Scientist: The target is DsrE, a sulfur reduction protein from Archaea. The site combines a helix face with a neighboring strand.

Target sequence: MGNITIGILTRPYGSRNIAFVLKLSKAAVEKGHSVKLWLSADSTTVLKKNQHKYKKTFHFEDDIKELLEKGVEIVACESCVEMRGVTKEDLIEGVPMKTMTWFMEAALTADASLLIGEE

Starting binder: HRRRRDDEDEDERRERRIEAKFFFRMLRMFQRQHVMSEDDFEEIMELAEKRGLDPSSGQVDEELEEEDDVEGDEGPPFVVFTPKPFRAAIAEQ

This is the structural model for those sequences.
Amino acid sequence: MGNITIGILTRPYGSRNIAFVLKLSKAAVEKGHSVKLWLSADSTTVLKKNQHKYKKTFHFEDDIKELLEKGVEIVACESCVEMRGVTKEDLIEGVPMKTMTWFMEAALTADASLLIGEE
Amino acid sequence: HRRRRDDEDEDERRERRIEAKFFFRMLRMFQRQHVMSEDDFEEIMELAEKRGLDPSSGQVDEELEEEDDVEGDEGPPFVVFTPKPFRAAIAEQ
């Protein structure tokens, strides 16, 4: 059992990075690892609740809820959601807001850490 | 035993330099991605100071990275930090 911290800054649509990170987190937690997942910048928009499914396009809300149920700690970048007009009430239940400083410390203390940014 | 104490101090300094390298690589990535506010930067630098992370301690590693950054980007769009072998060895004692 190990501690894994993952941060992601990429756009949720037109990039496969969100889907990759969610699959990685699921595999890790199913192997018994403790997973912390921090979404920042445009990635935070997948953390809004009540997103509509449209013609089998990108839709991550159910995947997020599954990970939360499996015990993955999923955290939104506070300034990023605020800048985008996303309130605490707009976020999927169980997703706290934390600062970039929280992520930096979590990443340093984990057994493995990954930070994915835009190309 | 002075010799053992000196070796432990060197291991701690090396581990701190490794932490500093990854910390400032992540910081530089946040800067390049334009996702860090001035308040974020100040808080992160306070964290660095609290943990004793010295940006200059990684200069040798930055020279090695210069060999990789020929095209002007400051590295790949991701940073990976894996478990330290020294923690595993210490835990077995």
């Amino acid at each position: 059992m190990g501690n894994i911290t993952i941060g992601i800054l990429t756009r949720p649509y037109g990039s496969r990075n969100i889907a990759f990170v969610l699959k990685l987190s699921k595999a890790a937690v199913e192997k018994g690892h403790s997973v912390k997942l921090w979404l920042s910048a445009d990635s935070t928009t997948v953390l809004k609740k009540n997103q509509h499914k449209y013609k089998k396009t990108f839709h991550f809300e159910d995947d997020i809820k599954e990970l939360l149920e499996k015990g993955v700690e999923i955290v939104a970048c506070e300034s990023c959601v605020e800048m985008r007009g996303v309130t605490k009430e707009d976020l999927i239940e169980g997703v706290p807001m934390k600062t970039m400083t929280w992520f930096m410390e979590a990443a340093l203390t984990a057994d493995a850490s990954l930070l994915i940014g835009e190309e | 035993h002075r010799r053992r104490r000196d070796d432990e101090d060197e291991d701690e300094r090396r581990e701190r330099r490794i932490e500093a390298k990854f910390f400032f690589r992540m910081l530089r990535m946040f800067q390049r991605q334009h996702v860090m506010s001035e308040d974020d930067f100040e808080e992160i630098m306070e964290l660095a100071e609290k943990r004793g992370l010295d940006p200059s301690s990684g200069q040798v590693d930055e020279e090695l990275e210069e060999e990789d950054d020929v095209e002007g980007d400051e590295g790949p769009p991701f940073v990976v930090f894996t478990p330290k072998p020294f923690r595993a060895a210490i835990a077995e004692q």

How do they meet?

Colleague: The binder's first two helices cover target M100, M104 and L108, while a binder strand pairs with target S113 to G117. All structures here are computed, and every binding outcome is a prediction from a modeled interface, not a measurement.

Scientist: Each round mutates the running best binder. What does F30L+E43R do?

Colleague: Predicted binding is about unchanged, so neither mutation stays. In the first helix, leucine keeps F30's contacts with target L9, W38, M100, M104 and L115 but misses F103. In the second, arginine touches target T101 without glutamate's hydrogen bond.

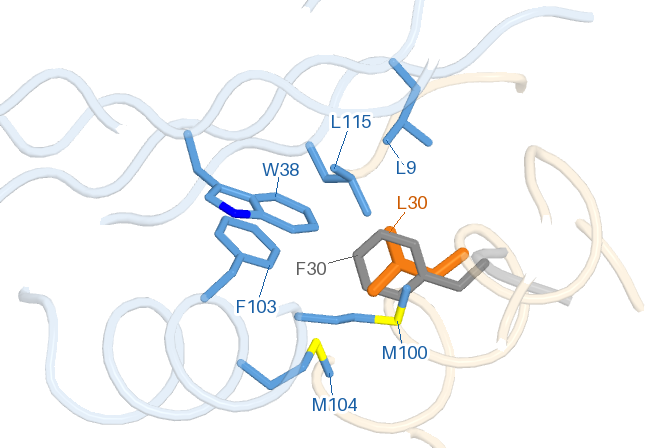
Binder F30L with target L9, W38, M100, F103, M104 and L115; close-ups show old side chains gray, new ones orange and target residues blue. Here and below, any dashes link polar atoms that lie close in one sampled model; the text goes by what most predictions agree on, which may be fewer bonds.

Scientist: And M29V+Q33M+D40N?

Colleague: A large predicted loss, with no reliable placement. Originally, first-helix M29 touches target L115, and second-helix D40 touches target M100. Binder Q33 hydrogen-bonds to the target's E118 backbone, which methionine's side chain cannot do, though that is only one possible cause.

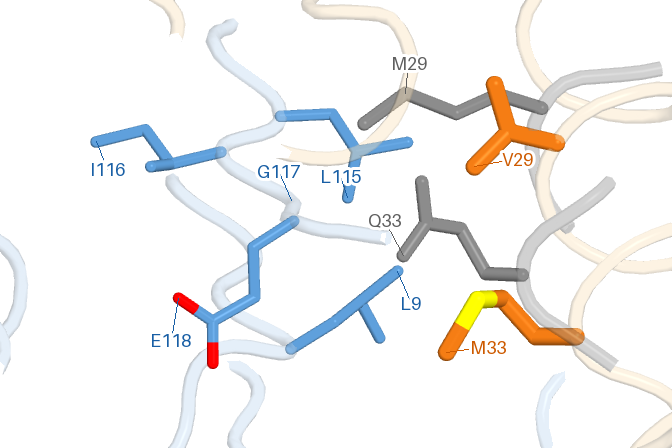
Binder Q33M and M29V with target L9, L115, I116, G117 and E118.

Scientist: How about Q33N+R51M+V79M?

Colleague: The predicted loss is large, and the binding arrangement uncertain. Asparagine may be too short for Q33's hydrogen bond. But the round also replaces second-helix R51, against target L108, and strand residue V79, whose backbone pairs with target L115.

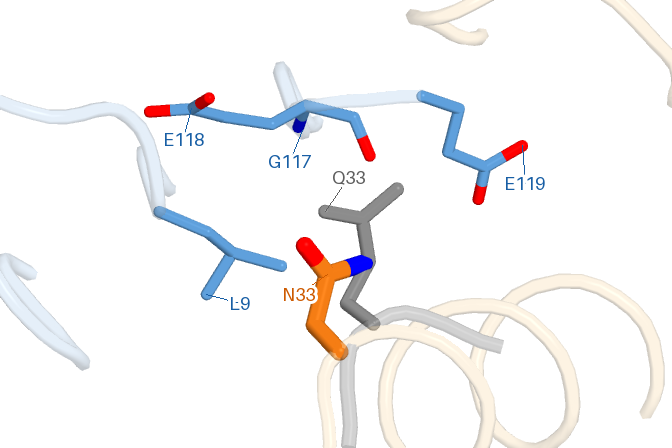
Binder Q33N with target L9, G117, E118 and E119.

Scientist: What comes of R51Q+P77V?

Colleague: A predicted loss. Glutamine shortens the side chain beside target L108. Valine replaces a loop proline that touches target E119 and bonds to G117 through its backbone. Without a dependable model of the complex, the cause stays open.

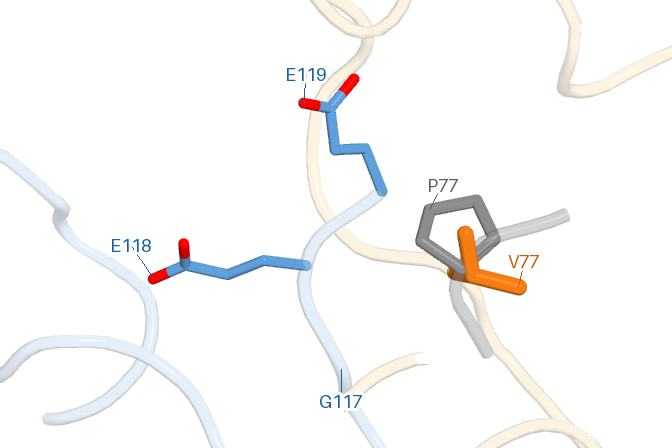
Binder P77V with target G117, E118 and E119.

Scientist: Next, F30M+P77Y+F78I?

Colleague: That brings a large predicted loss and no trustworthy placement. It removes F30's ring from its hydrophobic pocket and F78's from target I116, while adding bulk near target G117. Their separate effects are unknown.

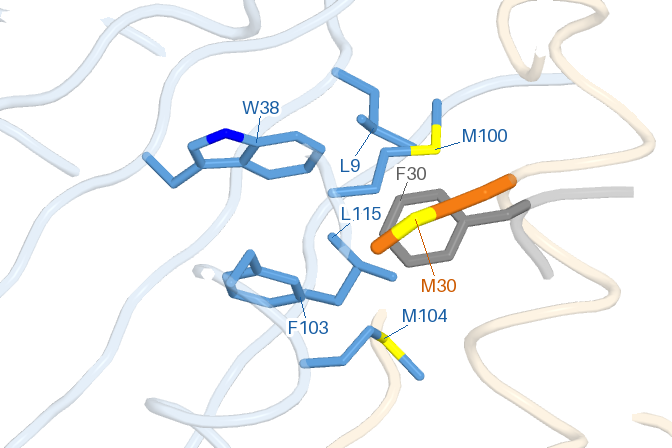
Binder F30M with target L9, W38, M100, F103, M104 and L115.

Scientist: What about M29L+P77E+P83R?

Colleague: A predicted gain, and the new running best. Binder L29 keeps target L115 and adds G117. Binder E77 retains the backbone bond to G117, and R83 adds one to target D111, which proline, lacking a backbone NH, only touches. Extended strand pairing may help. Elsewhere, binder R51 bonds to target T109, and binder F86 reaches target G2.

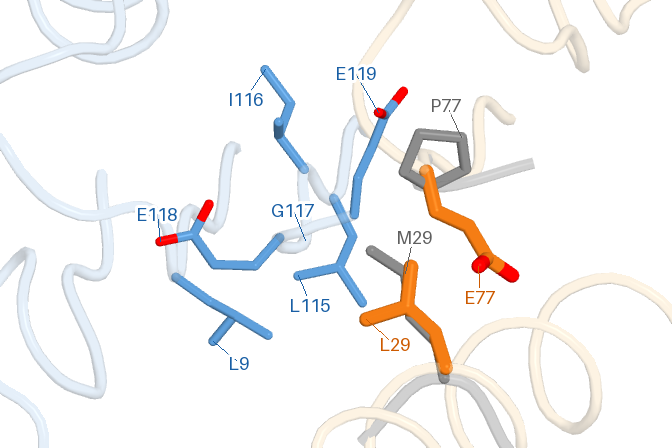
Binder P77E and M29L with target L9, L115, I116, G117, E118 and E119.

Scientist: From there, F30K+L47I+F86R?

Colleague: Predicted binding suffers a large loss, with no clear docking position. Lysine would bury a charge in F30's pocket, a plausible cost. Meanwhile, isoleucine reshapes the second helix's contact with target M104 and E105, and arginine replaces a late-helix ring against target G2, H33, D111 and A112.

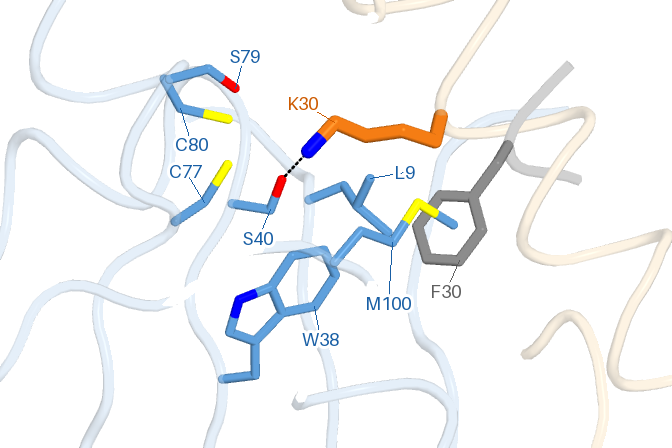
Binder F30K with target L9, W38, S40, C77, S79, C80 and M100.

Scientist: How does L29R+F86Y+Q93V fare?

Colleague: It gives a large predicted loss. Binder R29 loses target G117 and puts a charge beside hydrophobic L115. Binder Y86 loses target H33 and A112, and binder F30 slips off target W38. The terminal valine newly touches target L24 and A28, apparently without compensating.

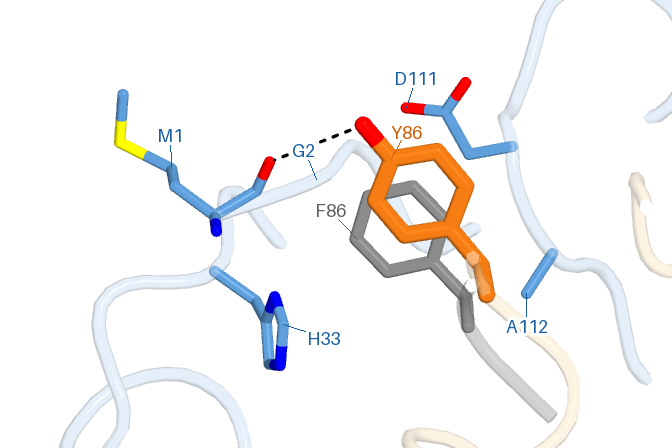
Binder F86Y with target M1, G2, H33, D111 and A112.

Scientist: And F23V+F30L+G75Y?

Colleague: Another large predicted loss. First-helix V23 still touches target M104 and L108, but binder L30 misses F103 and M104. Position 75, in a short strand, loses its backbone bond to target E119, and binder E77 sits near that like charge. Since F30L is tolerated in the first round, its companions or the combination probably matter.

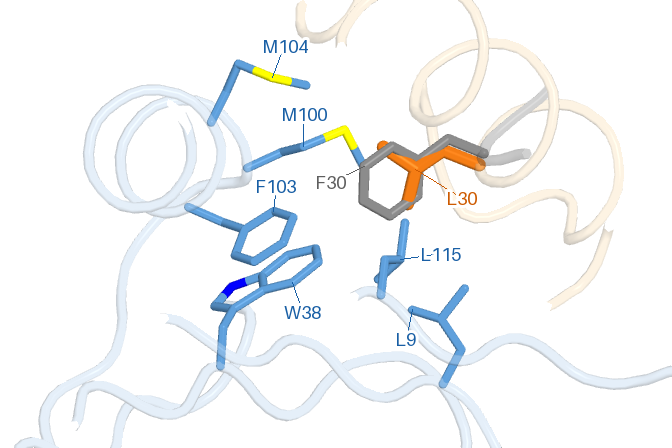
Binder F30L with target L9, W38, M100, F103, M104 and L115.

Scientist: What happens with E19K+M26Q+I44K?

Colleague: The prediction is a large loss, with the placement unresolved. First-helix M26 lies against target F103, M104, A107 and L115, and second-helix I44 against M100, T101 and M104. Polar replacements probably suit this greasy surface poorly. E19K also reverses a charge beside target L108.

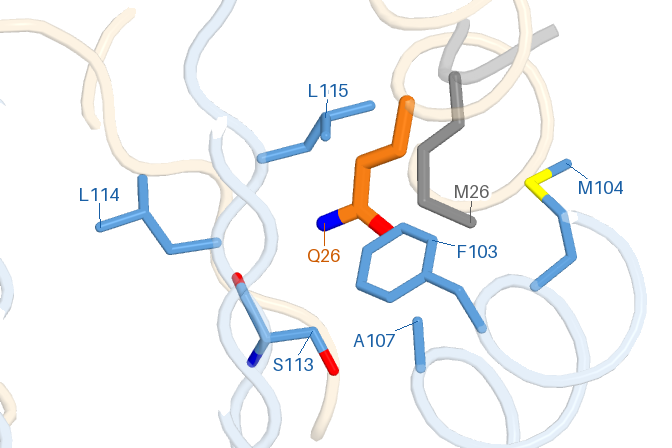
Binder M26Q, laid onto the earlier design's pose, with target F103, M104, A107, S113, L114 and L115.

Scientist: And F22L+F78V+I90L?

Colleague: These yield a predicted gain and carry forward. First-helix L22 keeps target L108 but drops A107 and S113. Binder V78 only grazes target L114 to I116, and late-helix L90 makes no lasting contact. Binder E77 now rests against target G117, while R51 loses its bond to target T109. The contacts don't explain the gain.

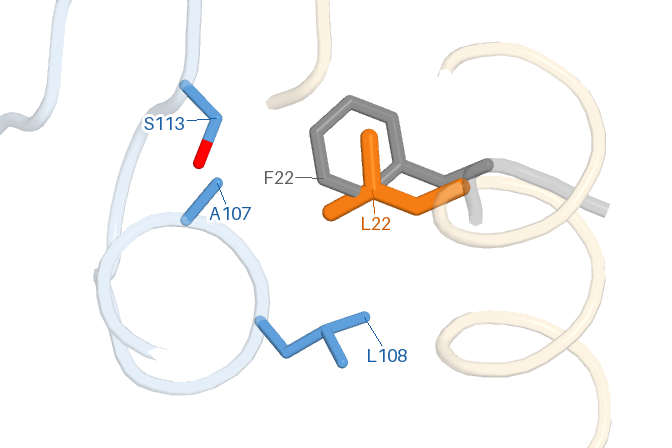
Binder F22L with target A107, L108 and S113.

Scientist: What does F30W+F86R+Q93F give?

Colleague: A predicted loss. Tryptophan loses target L9 and W38, perhaps fitting the pocket poorly despite being aromatic. Binder R86 gives up the contacts around target A112, and the terminal phenylalanine finds no stable partner.

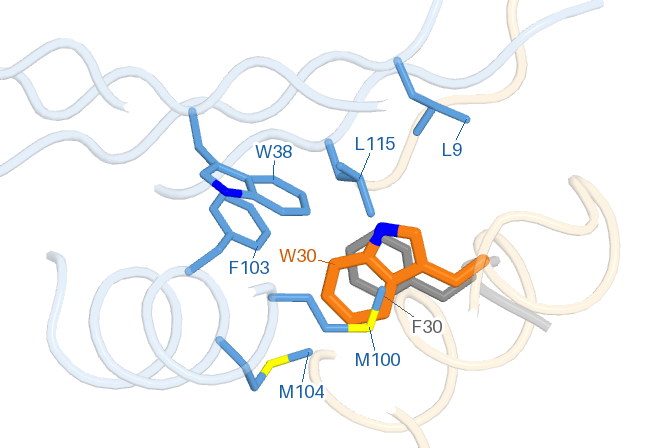
Binder F30W with target L9, W38, M100, F103, M104 and L115.

Scientist: How about E19F+L22F+V80F?

Colleague: This is a predicted loss. Binder F19 only brushes target L108, as glutamate does, and the restored F22 loses that contact. Strand residue F80 settles against target L114, and binder L47 and L53 reach target L108, so extra contacts alone don't ensure improvement.

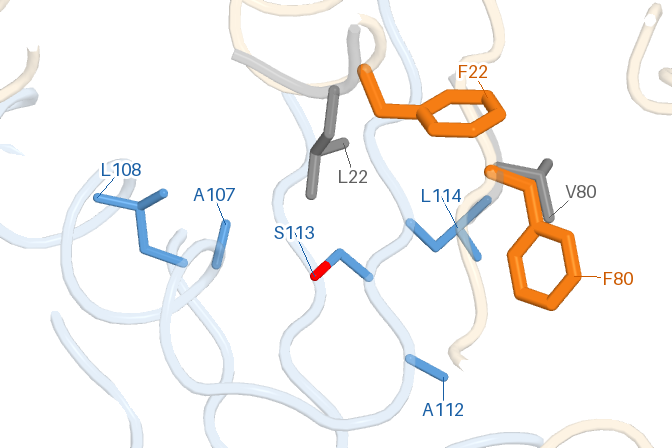
Binder V80F and L22F with target A107, L108, A112, S113 and L114.

Scientist: Then R51Q+F81M+F86A?

Colleague: The result is a large predicted loss. Glutamine forfeits the salt bridge that binder R51 makes with target E105 in the running best. Alanine loses F86's contacts, and binder F30 leaves target W38. Strand residue M81 preserves the backbone pairing with target S113 and adds A107, so the other mutations seem likelier causes.

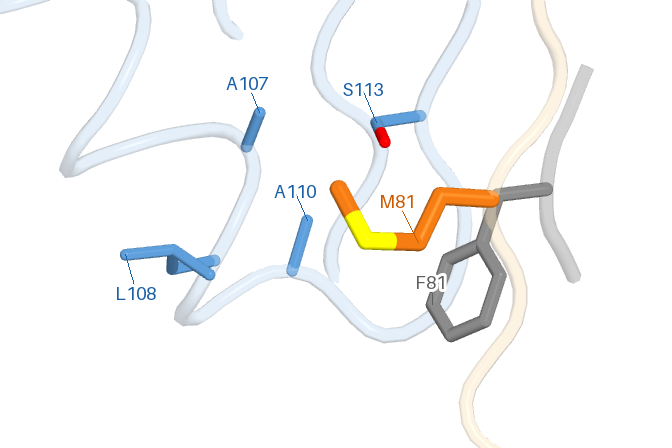
Binder F81M with target A107, L108, A110 and S113.

Scientist: What about E43L+R83Y?

Colleague: A large loss is predicted, without a credible bound arrangement. Leucine cannot make E43's hydrogen bond to target T101, although the first round tolerates losing it. Binder R83 also bonds to the backbone of target L108 and A110 at the helix end, an arrangement tyrosine is unlikely to reproduce.

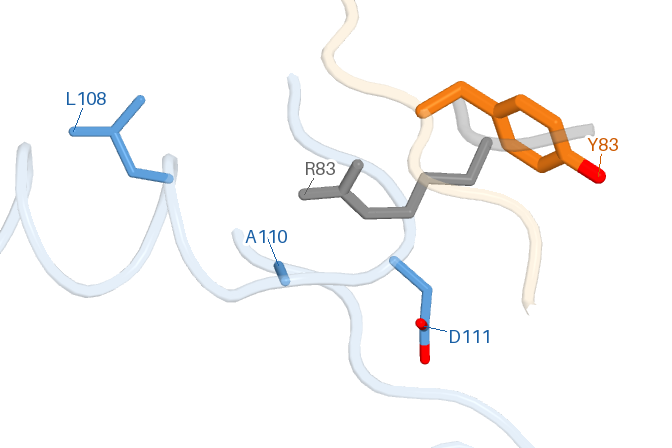
Binder R83Y with target L108, A110 and D111.

Scientist: And R2M+I44L?

Colleague: A predicted gain, so both stay. Position 2, at the binder's tip, has no lasting target contact either way. Binder L44 touches target M100, T101 and M104 just as isoleucine does, while binder L22 and M26 gain target S113. Leucine may seat the helices better, but neither mutation is tested alone.

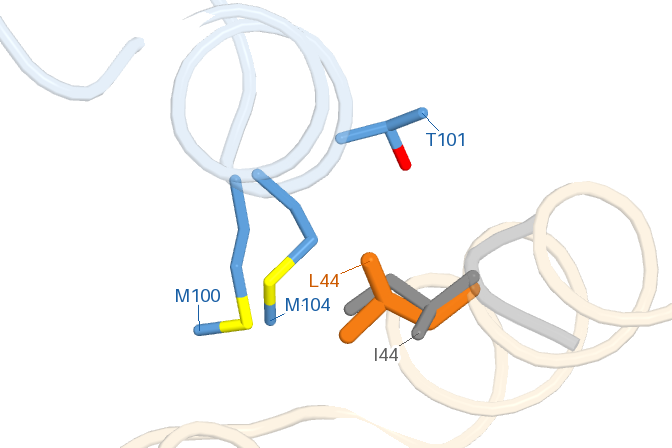
Binder I44L with target M100, T101 and M104.

Scientist: Which design is best overall?

Colleague: This last one, carrying R2M+F22L+M29L+I44L+P77E+F78V+P83R+I90L. It shows a large predicted gain over the start, with a confidently modeled interface.

Final binder: HMRRRDDEDEDERRERRIEAKLFFRMLRLFQRQHVMSEDDFEELMELAEKRGLDPSSGQVDEELEEEDDVEGDEGPEVVVFTRKPFRAALAEQ

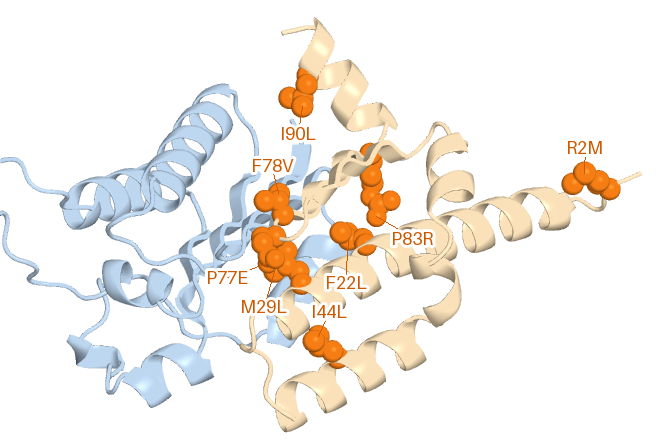
The final complex, with the target pale blue, the binder pale orange and side chains that differ from the start as orange spheres.

Scientist: So what does this target want?

Colleague: The predictions favor hydrophobic side chains over target M100, F103, M104, L108 and L115, supplied by binder L22, F23, M26, L29, F30, L44 and L47. Phenylalanine fits position 30, with leucine tolerated in one setting. Alongside, binder positions 77, 79, 81 and 83 pair backbones with target G117, L115, S113 and D111.

At the edges, they favor binder Q33's amide bonding to target E118, R83's long hydrogen-bond donor at the target's helix end, R51 near target L108, and F86's ring beside target H33 and A112. Avoid charged or polar groups in the hydrophobic center, replacing F86, and adding aromatic bulk indiscriminately. Because the mutations come in groups, these preferences remain inferences.